The target was a bacterial beta-barrel assembly-enhancing protease, possibly just one domain of it. The site considered here was mostly helical, with adjoining loops, and mixed hydrophobic side chains with charged ones.

Target sequence: MSESTRRQKLEQMLAQEPDDPFLQYALAIECAAQGDTPTALDWFEKLTREHPDYIPAYYQYGKLLLQLGHQREAEQVLQRGIREAHRAGELHAAEEMEALLTGLA

Starting binder, a nanobody of 121 residues: QVQLVESGGGLVQAGGSLRLSCAASGFTLSTALTYWYRQAPGKEREWVAAISSSRGYTRYADSVKGRFTISRDNAKNTVYLQMNSLKPEDTAVYYCNVLALGSGGRLYEYWGQGTQVTVSA

Co-folded model of the target and the binder:
Amino acid sequence: MSESTRRQKLEQMLAQEPDDPFLQYALAIECAAQGDTPTALDWFEKLTREHPDYIPAYYQYGKLLLQLGHQREAEQVLQRGIREAHRAGELHAAEEMEALLTGLA
Amino acid sequence: QVQLVESGGGLVQAGGSLRLSCAASGFTLSTALTYWYRQAPGKEREWVAAISSSRGYTRYADSVKGRFTISRDNAKNTVYLQMNSLKPEDTAVYYCNVLALGSGGRLYEYWGQGTQVTVSA
């Protein structure tokens, strides 16, 4: 039986499809869950830069930044995510990010 | 609750075709990463095909390239595996596997129960 960790599987898939935003997102989430925060932040930054219309990234990126105490950066990421979500008609996503920002006040 | 329902398996002669379906409820497949795996008797489970969430990029194992096609119908929330030019070595239980986003952005992994494909010589 061939067994690979979820991270290894995602890395193999991403090597074949390096520009796929879901794979970049899934790898960032997995890295954060493993405590590899530097790698997670790098993937979230790349993902939002290269795929600004990939709405799910902004919530998780902002949330991770809040967990690290990087409040100003988190506000910037979440505000950008809200703008992108509204432009895409993703009203539920915008509401979730607005709730995170409200909690900062 | 998330549910994956596979269908379309059966007995077919070599050279024939089958189309497998994996219908999802409880989440949207267009925002998920979907795989097909297969497991033949006495063998390890092996990856067959994948379709990515956003752009629908597809990938195939070398053993099925040119014969199998993975596709997604977002209106029906269903992923298909079209299997053409089937060979006896394609005989296996085929599993649908999904990596999906849940509430709060958490990744979840789901497996279907499998559907049997038997290819006779």

All structures and binding outcomes came from modelled complexes, and none was measured. Numbering runs sequentially along each chain, with no antibody scheme applied. A script chose the mutations, making each mutant from the best design so far, called the reference. The first reference was the starting nanobody, which could not be placed reliably on the target.

The first mutant combined Y35R in CDR1 with S53M in CDR2, at positions with no established contacts. Computationally, it bound less favorably than the reference. Its placement was also uncertain, so contacts could not explain the result.

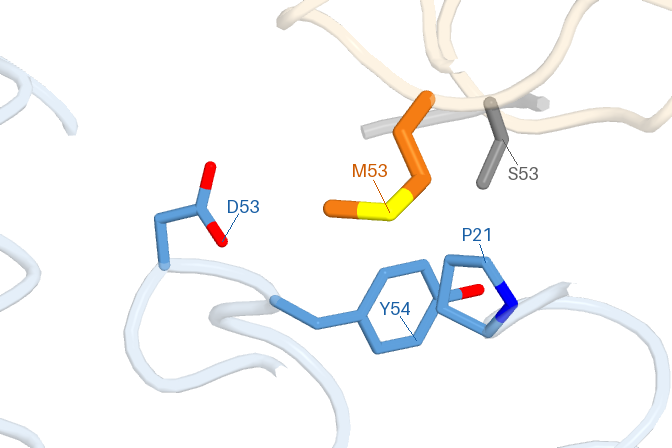
S53M near target Pro21, Asp53 and Tyr54, with the old side chain gray, the new one orange and target residues blue. Only one of the repeated predictions is pictured each time, with dashes for its possible hydrogen bonds; some don't hold up in repeat predictions, and the text doesn't count them.

L33R in CDR1 and A50I in CDR2 replaced a leucine and an alanine whose partners were unknown. The pair was predicted to disfavor complex formation. Adding charge and bulk produced no dependable binding geometry.

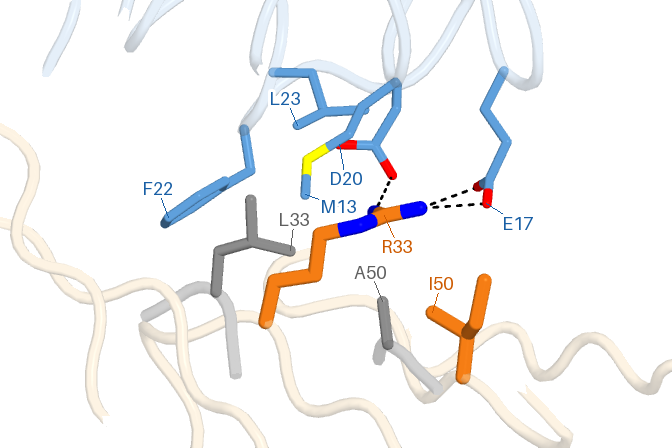
L33R and A50I with target Met13, Glu17, Asp20, Phe22 and Leu23.

L99R and E109S made CDR3 more positive, again with no known contacts to lose. This mutant showed reduced predicted binding. Its orientation stayed unresolved, leaving the cause open.

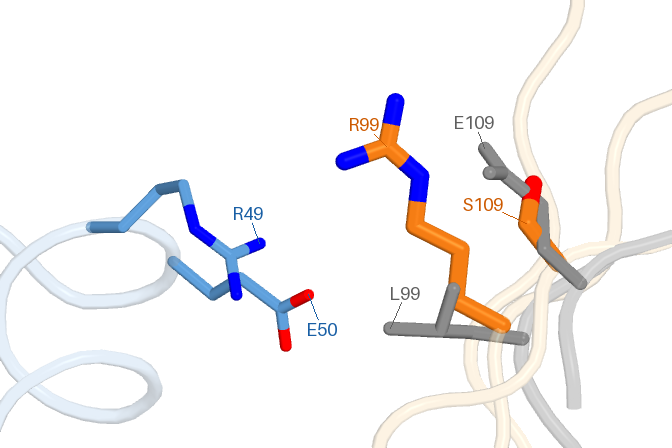
L99R and E109S with target Arg49 and Glu50.

S53F and T58N changed small polar CDR2 residues that had no assigned partners. The prediction marked this as probably a worse binder. It too lacked a trustworthy placement, and the starting nanobody remained the reference.

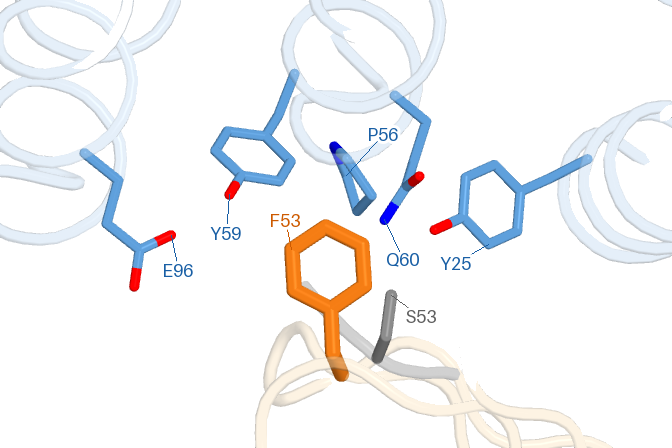
S53F with target Tyr25, Pro56, Tyr59, Gln60 and Glu96.

L99Y and L107Y exchanged CDR3 leucines, still without defined contacts, for tyrosines. In the calculations, this mutant bound more favorably than the reference. A credible complex emerged, with Tyr99 against target Met13 and Phe22, and Tyr107 against target Leu10, Phe22 and Ala26. The broad rings plausibly covered this hydrophobic patch better than leucines could, though their contributions were not separated. Both were carried forward.

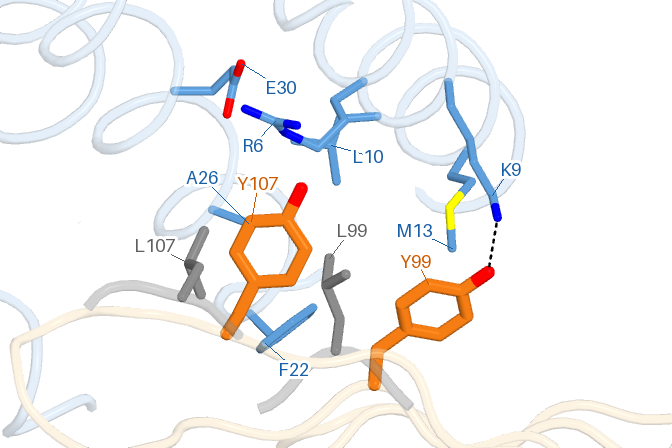
L99Y and L107Y with target Arg6, Lys9, Leu10, Met13, Phe22, Ala26 and Glu30.

T31Y altered a CDR1 threonine that lay against target Tyr54 and shared a backbone hydrogen bond with it. Relative to the reference, the mutation seemed to favor the modelled complex strongly. Tyr31 kept those interactions, reached target Ile55, Pro56 and Glu90, and hydrogen-bonded to Glu90. A ring that covers nonpolar surface while offering a hydroxyl to a carboxylate likely suited this spot. The gain came even though binder Arg106 now sat near the similarly charged target Arg6. This mutant became the reference.

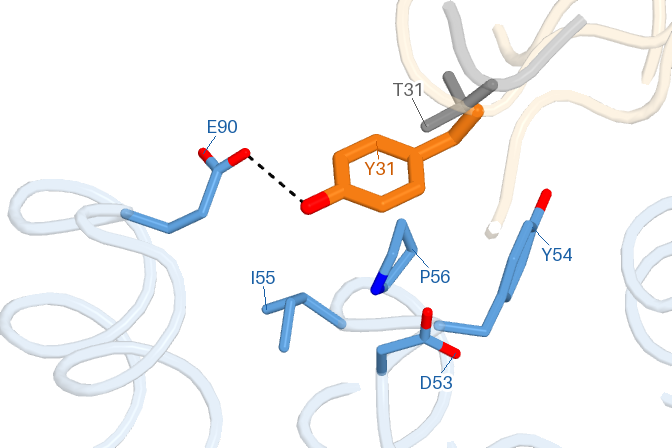
T31Y with target Asp53, Tyr54, Ile55, Pro56 and Glu90.

R55W and Y107R came next. Arg55 in CDR2 formed a salt bridge with target Asp53, while Tyr107 touched target Arg6, Leu10, Phe22 and Ala26 and shared a backbone hydrogen bond with Arg6. The mutant showed greatly reduced predicted binding. The nanobody sat differently: Trp55 met target Pro56, Glu90 and Ala93, hydrogen-bonding to Glu90, and Arg107 touched target Ala33 and formed a salt bridge with Glu30. These contacts apparently did not make up for the ones lost, though neither mutation could be blamed alone.

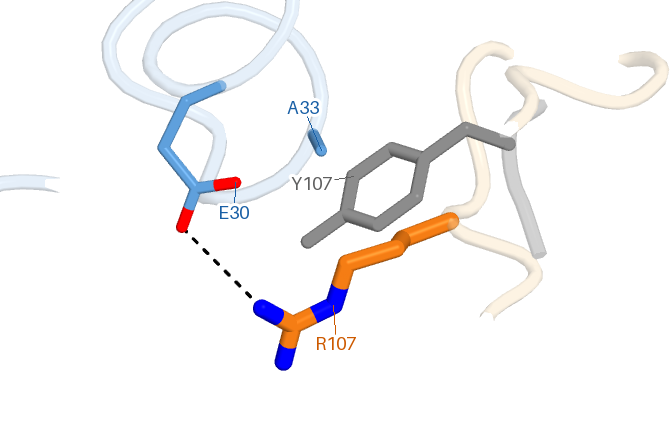
Y107R with target Glu30 and Ala33.

Y31N and R106L replaced the tyrosine spanning target Tyr54, Ile55, Pro56 and Glu90, and a CDR3 arginine that lay near target Arg6 and, in this comparison, formed salt bridges with target Glu3 and Glu30. The modelling marked this as probably a much worse binder. Asn31 kept only the interactions with Tyr54, and Leu106 found no lasting partner. Lost ring coverage and lost salt bridges could both have contributed.

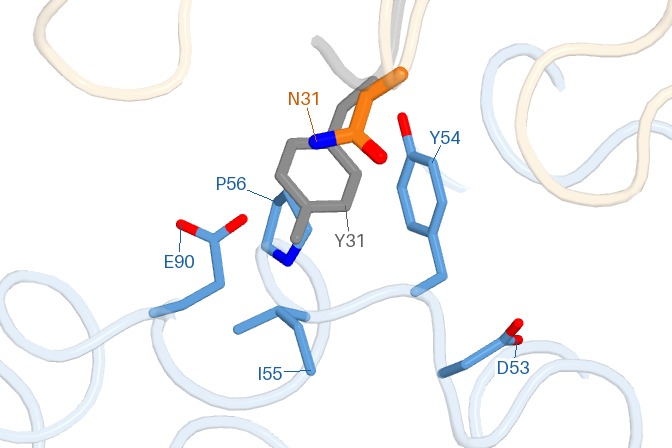
Y31N with target Asp53, Tyr54, Ile55, Pro56 and Glu90.

L101K changed a CDR3 leucine resting on target Phe22, Tyr25 and Pro56. Computationally, the mutant bound comparably to the reference. Lys101 lost Phe22 but still met Tyr25 and Pro56, presumably through the hydrocarbon part of its side chain. Binder Gly105 gained a backbone hydrogen bond to target Tyr25, and Arg106 reached target Ile29, perhaps offsetting the loss. The mutation was not kept.

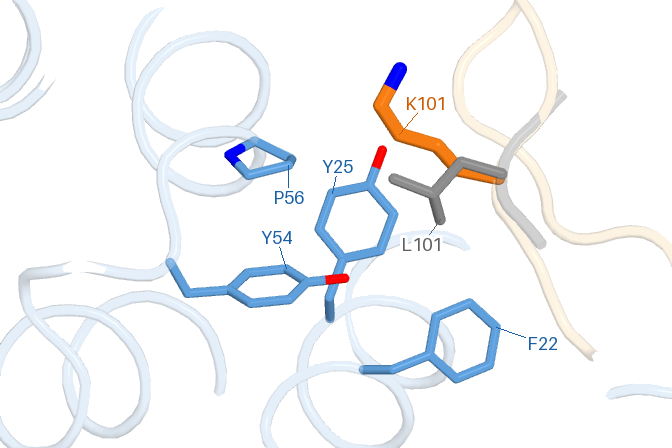
L101K with target Phe22, Tyr25, Tyr54 and Pro56.

R59K and Y107W were both conservative. Arg59 in CDR2 had a salt bridge with target Glu17, and Tyr107 lay across target Arg6, Leu10, Phe22 and Ala26. Together, the mutations seemed to favor complex formation in the model. Lys59 preserved the salt bridge and added a hydrogen bond to the backbone of target Gln16. Trp107 retained the tyrosine's contacts and extended to target Glu30, forming a hydrogen bond, presumably through its indole NH. The bond from binder Gly105 to target Tyr25 also appeared. Either mutation could have supplied the gain, and both entered the reference.

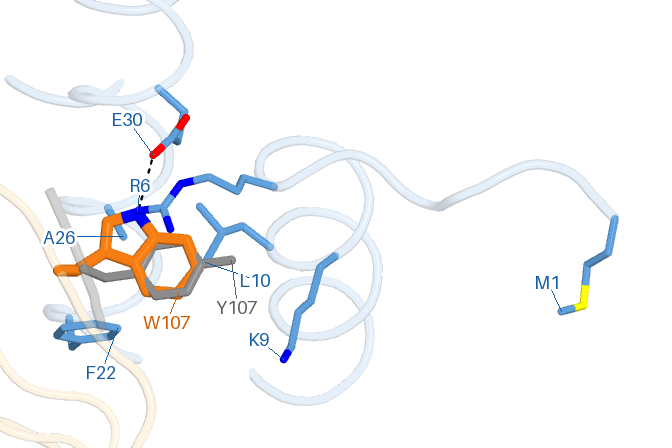
Y107W with target Arg6, Lys9, Leu10, Phe22, Ala26 and Glu30.

G104I and R106K altered a CDR3 glycine that grazed target Gln60 and the arginine close to target Arg6. This mutant showed reduced predicted binding. Ile104 still only brushed Gln60, Lys106 made no persistent contact, and the bond between binder Gly105 and target Tyr25 disappeared. A branched residue in place of a flexible glycine may have distorted the loop, but that was not tested separately.

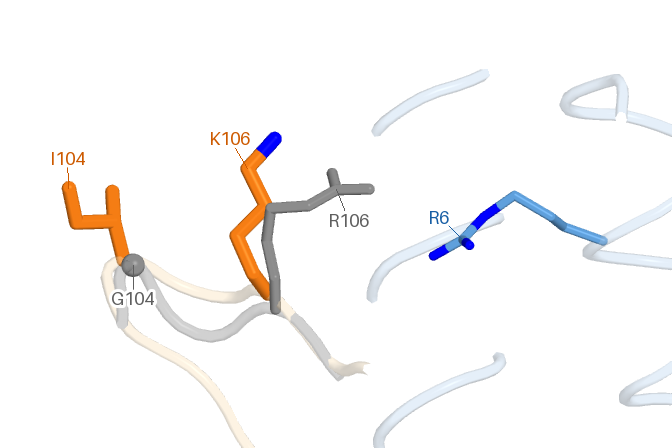
G104I and R106K with target Arg6.

Y31N was then made alone, replacing the ring that touched target Tyr54, Ile55, Pro56 and Glu90. By the prediction, it was probably a far worse binder. Asn31 held the backbone hydrogen bond and still touched Tyr54 and Pro56, but lost Ile55 and Glu90. Asparagine, like the original threonine, appeared too short to span the patch, suggesting that the tyrosine side chain itself mattered.

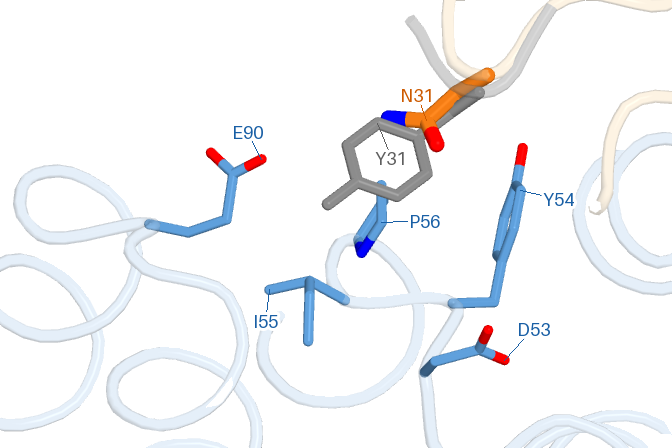
Y31N with target Asp53, Tyr54, Ile55, Pro56 and Glu90.

W107H shrank the ring that stretched from target Arg6 over Leu10, Phe22 and Ala26 to Glu30. The mutant was computed to bind much less favorably than the reference. His107 kept the hydrophobic partners but lost its contacts and hydrogen bonds with Arg6 and Glu30, and binder Gly105 let go of target Tyr25. The smaller, more polar ring probably could not bridge the patch, so aromatic character alone seemed insufficient.

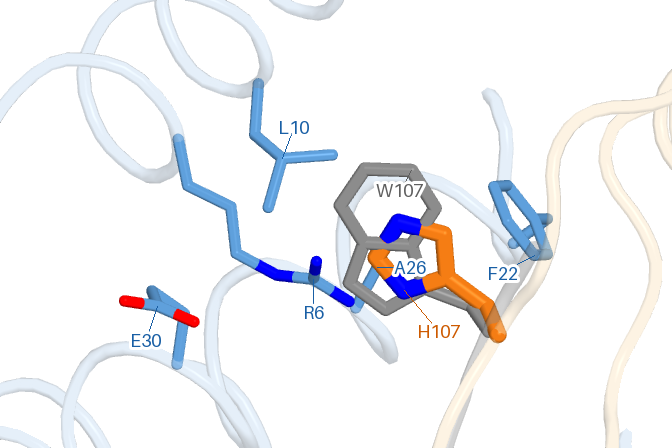
W107H with target Arg6, Leu10, Phe22, Ala26 and Glu30.

R55H replaced an arginine that, in the current reference, only skimmed target Asp53. The mutation seemed to leave modelled complex formation essentially unaffected. His55 touched Asp53 and hydrogen-bonded to it, but a likely exposed bond that competes with water may add little. Arg55 was retained.

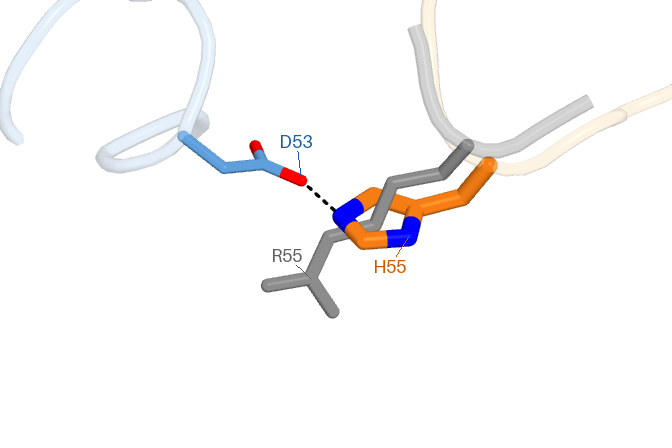
R55H with target Asp53.

Y31N was paired with E109Y, changing both the tyrosine on the target's Tyr54 patch and a CDR3 glutamate salt-bridged to target Lys9. The mutant showed sharply reduced predicted binding. It could no longer be placed reliably. Since Y31N was already costly alone, the role of the salt bridge remained unclear.

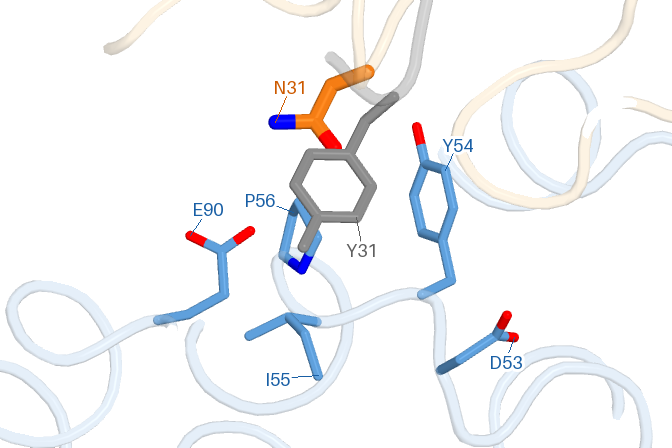
Y31N, overlaid on the earlier design's pose, with target Tyr54, Ile55, Pro56 and Glu90.

S52D and R106S changed a CDR2 serine in slight contact with target Asp20 and the arginine near target Arg6. The calculation marked this as probably a much poorer binder. The nanobody shifted, leaving Asp52 against target Phe22 and Ser106 without a stable partner. Repulsion between the new carboxylate and target Asp20 was a plausible cause, though not an isolated one.

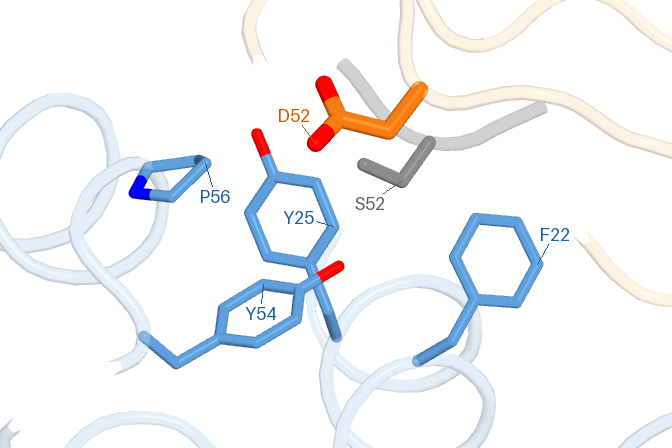
S52D with target Phe22, Tyr25, Tyr54 and Pro56.

L33F enlarged a CDR1 leucine nestled against target Asp20, Phe22 and Leu23. Computationally, the mutant bound less favorably than the reference. Phe33 kept Asp20 and Phe22 but traded Leu23 for target Glu17. The rigid ring probably fitted less well, exchanging a hydrophobic neighbor for a charged one.

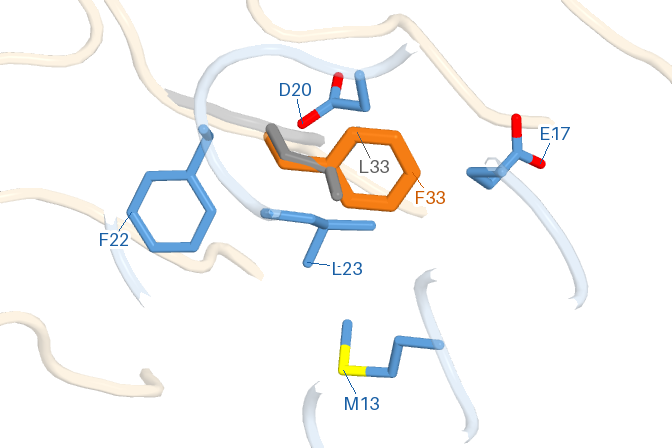
L33F with target Met13, Glu17, Asp20, Phe22 and Leu23.

Y31G and A100D removed the ring on the target's Tyr54 patch and charged a CDR3 alanine that lightly touched target Phe22. The pair was predicted to disfavor complex formation strongly. No dependable placement remained. Losing Tyr31 may have been enough, and a carboxylate beside a hydrophobic ring could have added to the cost.

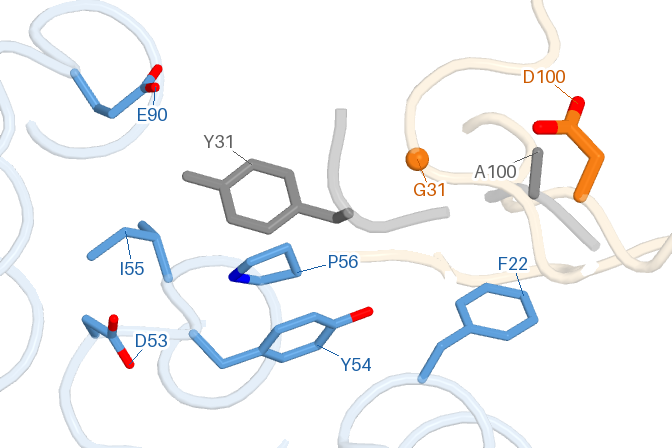
Y31G and A100D with target Phe22, Tyr54, Ile55, Pro56 and Glu90.

Y31K and W107Y changed the rings that hydrogen-bonded to target Glu90 and Glu30, respectively. This mutant showed greatly reduced predicted binding. Its position on the target was uncertain. Tyr107 had served in earlier references, so suspicion fell mainly on Lys31, although the mutations were not separated.

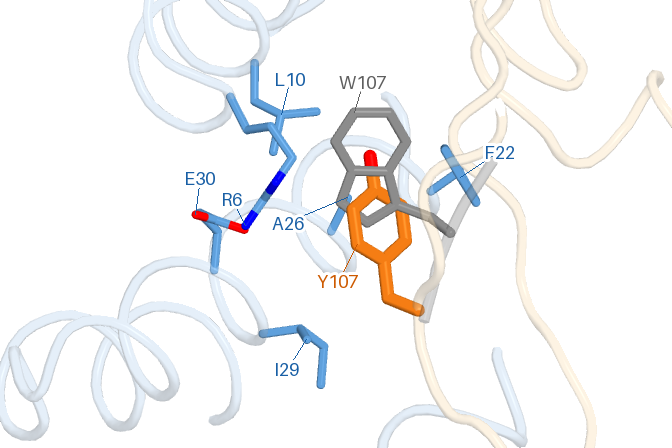
W107Y with target Arg6, Leu10, Phe22, Ala26, Ile29 and Glu30.

The best design overall carried T31Y, R59K, L99Y and L107W, the last reached by way of tyrosine. It was predicted to bind far better than the starting nanobody, with a confidently modelled interface.

Final sequence: QVQLVESGGGLVQAGGSLRLSCAASGFTLSYALTYWYRQAPGKEREWVAAISSSRGYTKYADSVKGRFTISRDNAKNTVYLQMNSLKPEDTAVYYCNVYALGSGGRWYEYWGQGTQVTVSA

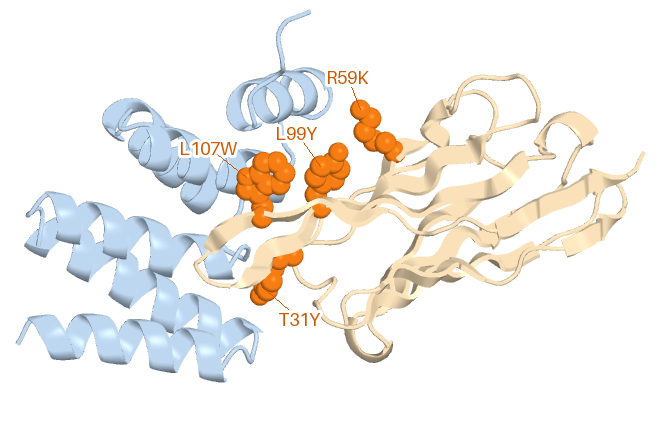
The whole final complex, with the target pale blue, the binder pale orange and side chains that differ from the start as orange spheres.

Against this target, the predictions favored large aromatic side chains able to hydrogen-bond at the edges of nonpolar patches. The clearest cases were binder Tyr31, spanning target Tyr54, Ile55 and Pro56 to reach Glu90, and binder Trp107, covering target Leu10, Phe22 and Ala26 between Arg6 and Glu30. Binder Tyr99, Leu33 and Leu101 completed the cover around target Phe22, with leucine preferred to phenylalanine at 33 and lysine tolerated at 101. Polar support came from binder Ser53 with target Asp20, Lys59 with target Glu17, and Glu109 with target Lys9, though none was tested alone.

The predictions argued against short side chains at binder position 31, histidine at 107 and phenylalanine at 33. On weaker evidence from paired mutations, they also discouraged acidic residues at 52 or 100, bulk at 104, arginine at 107 and replacement of Arg106.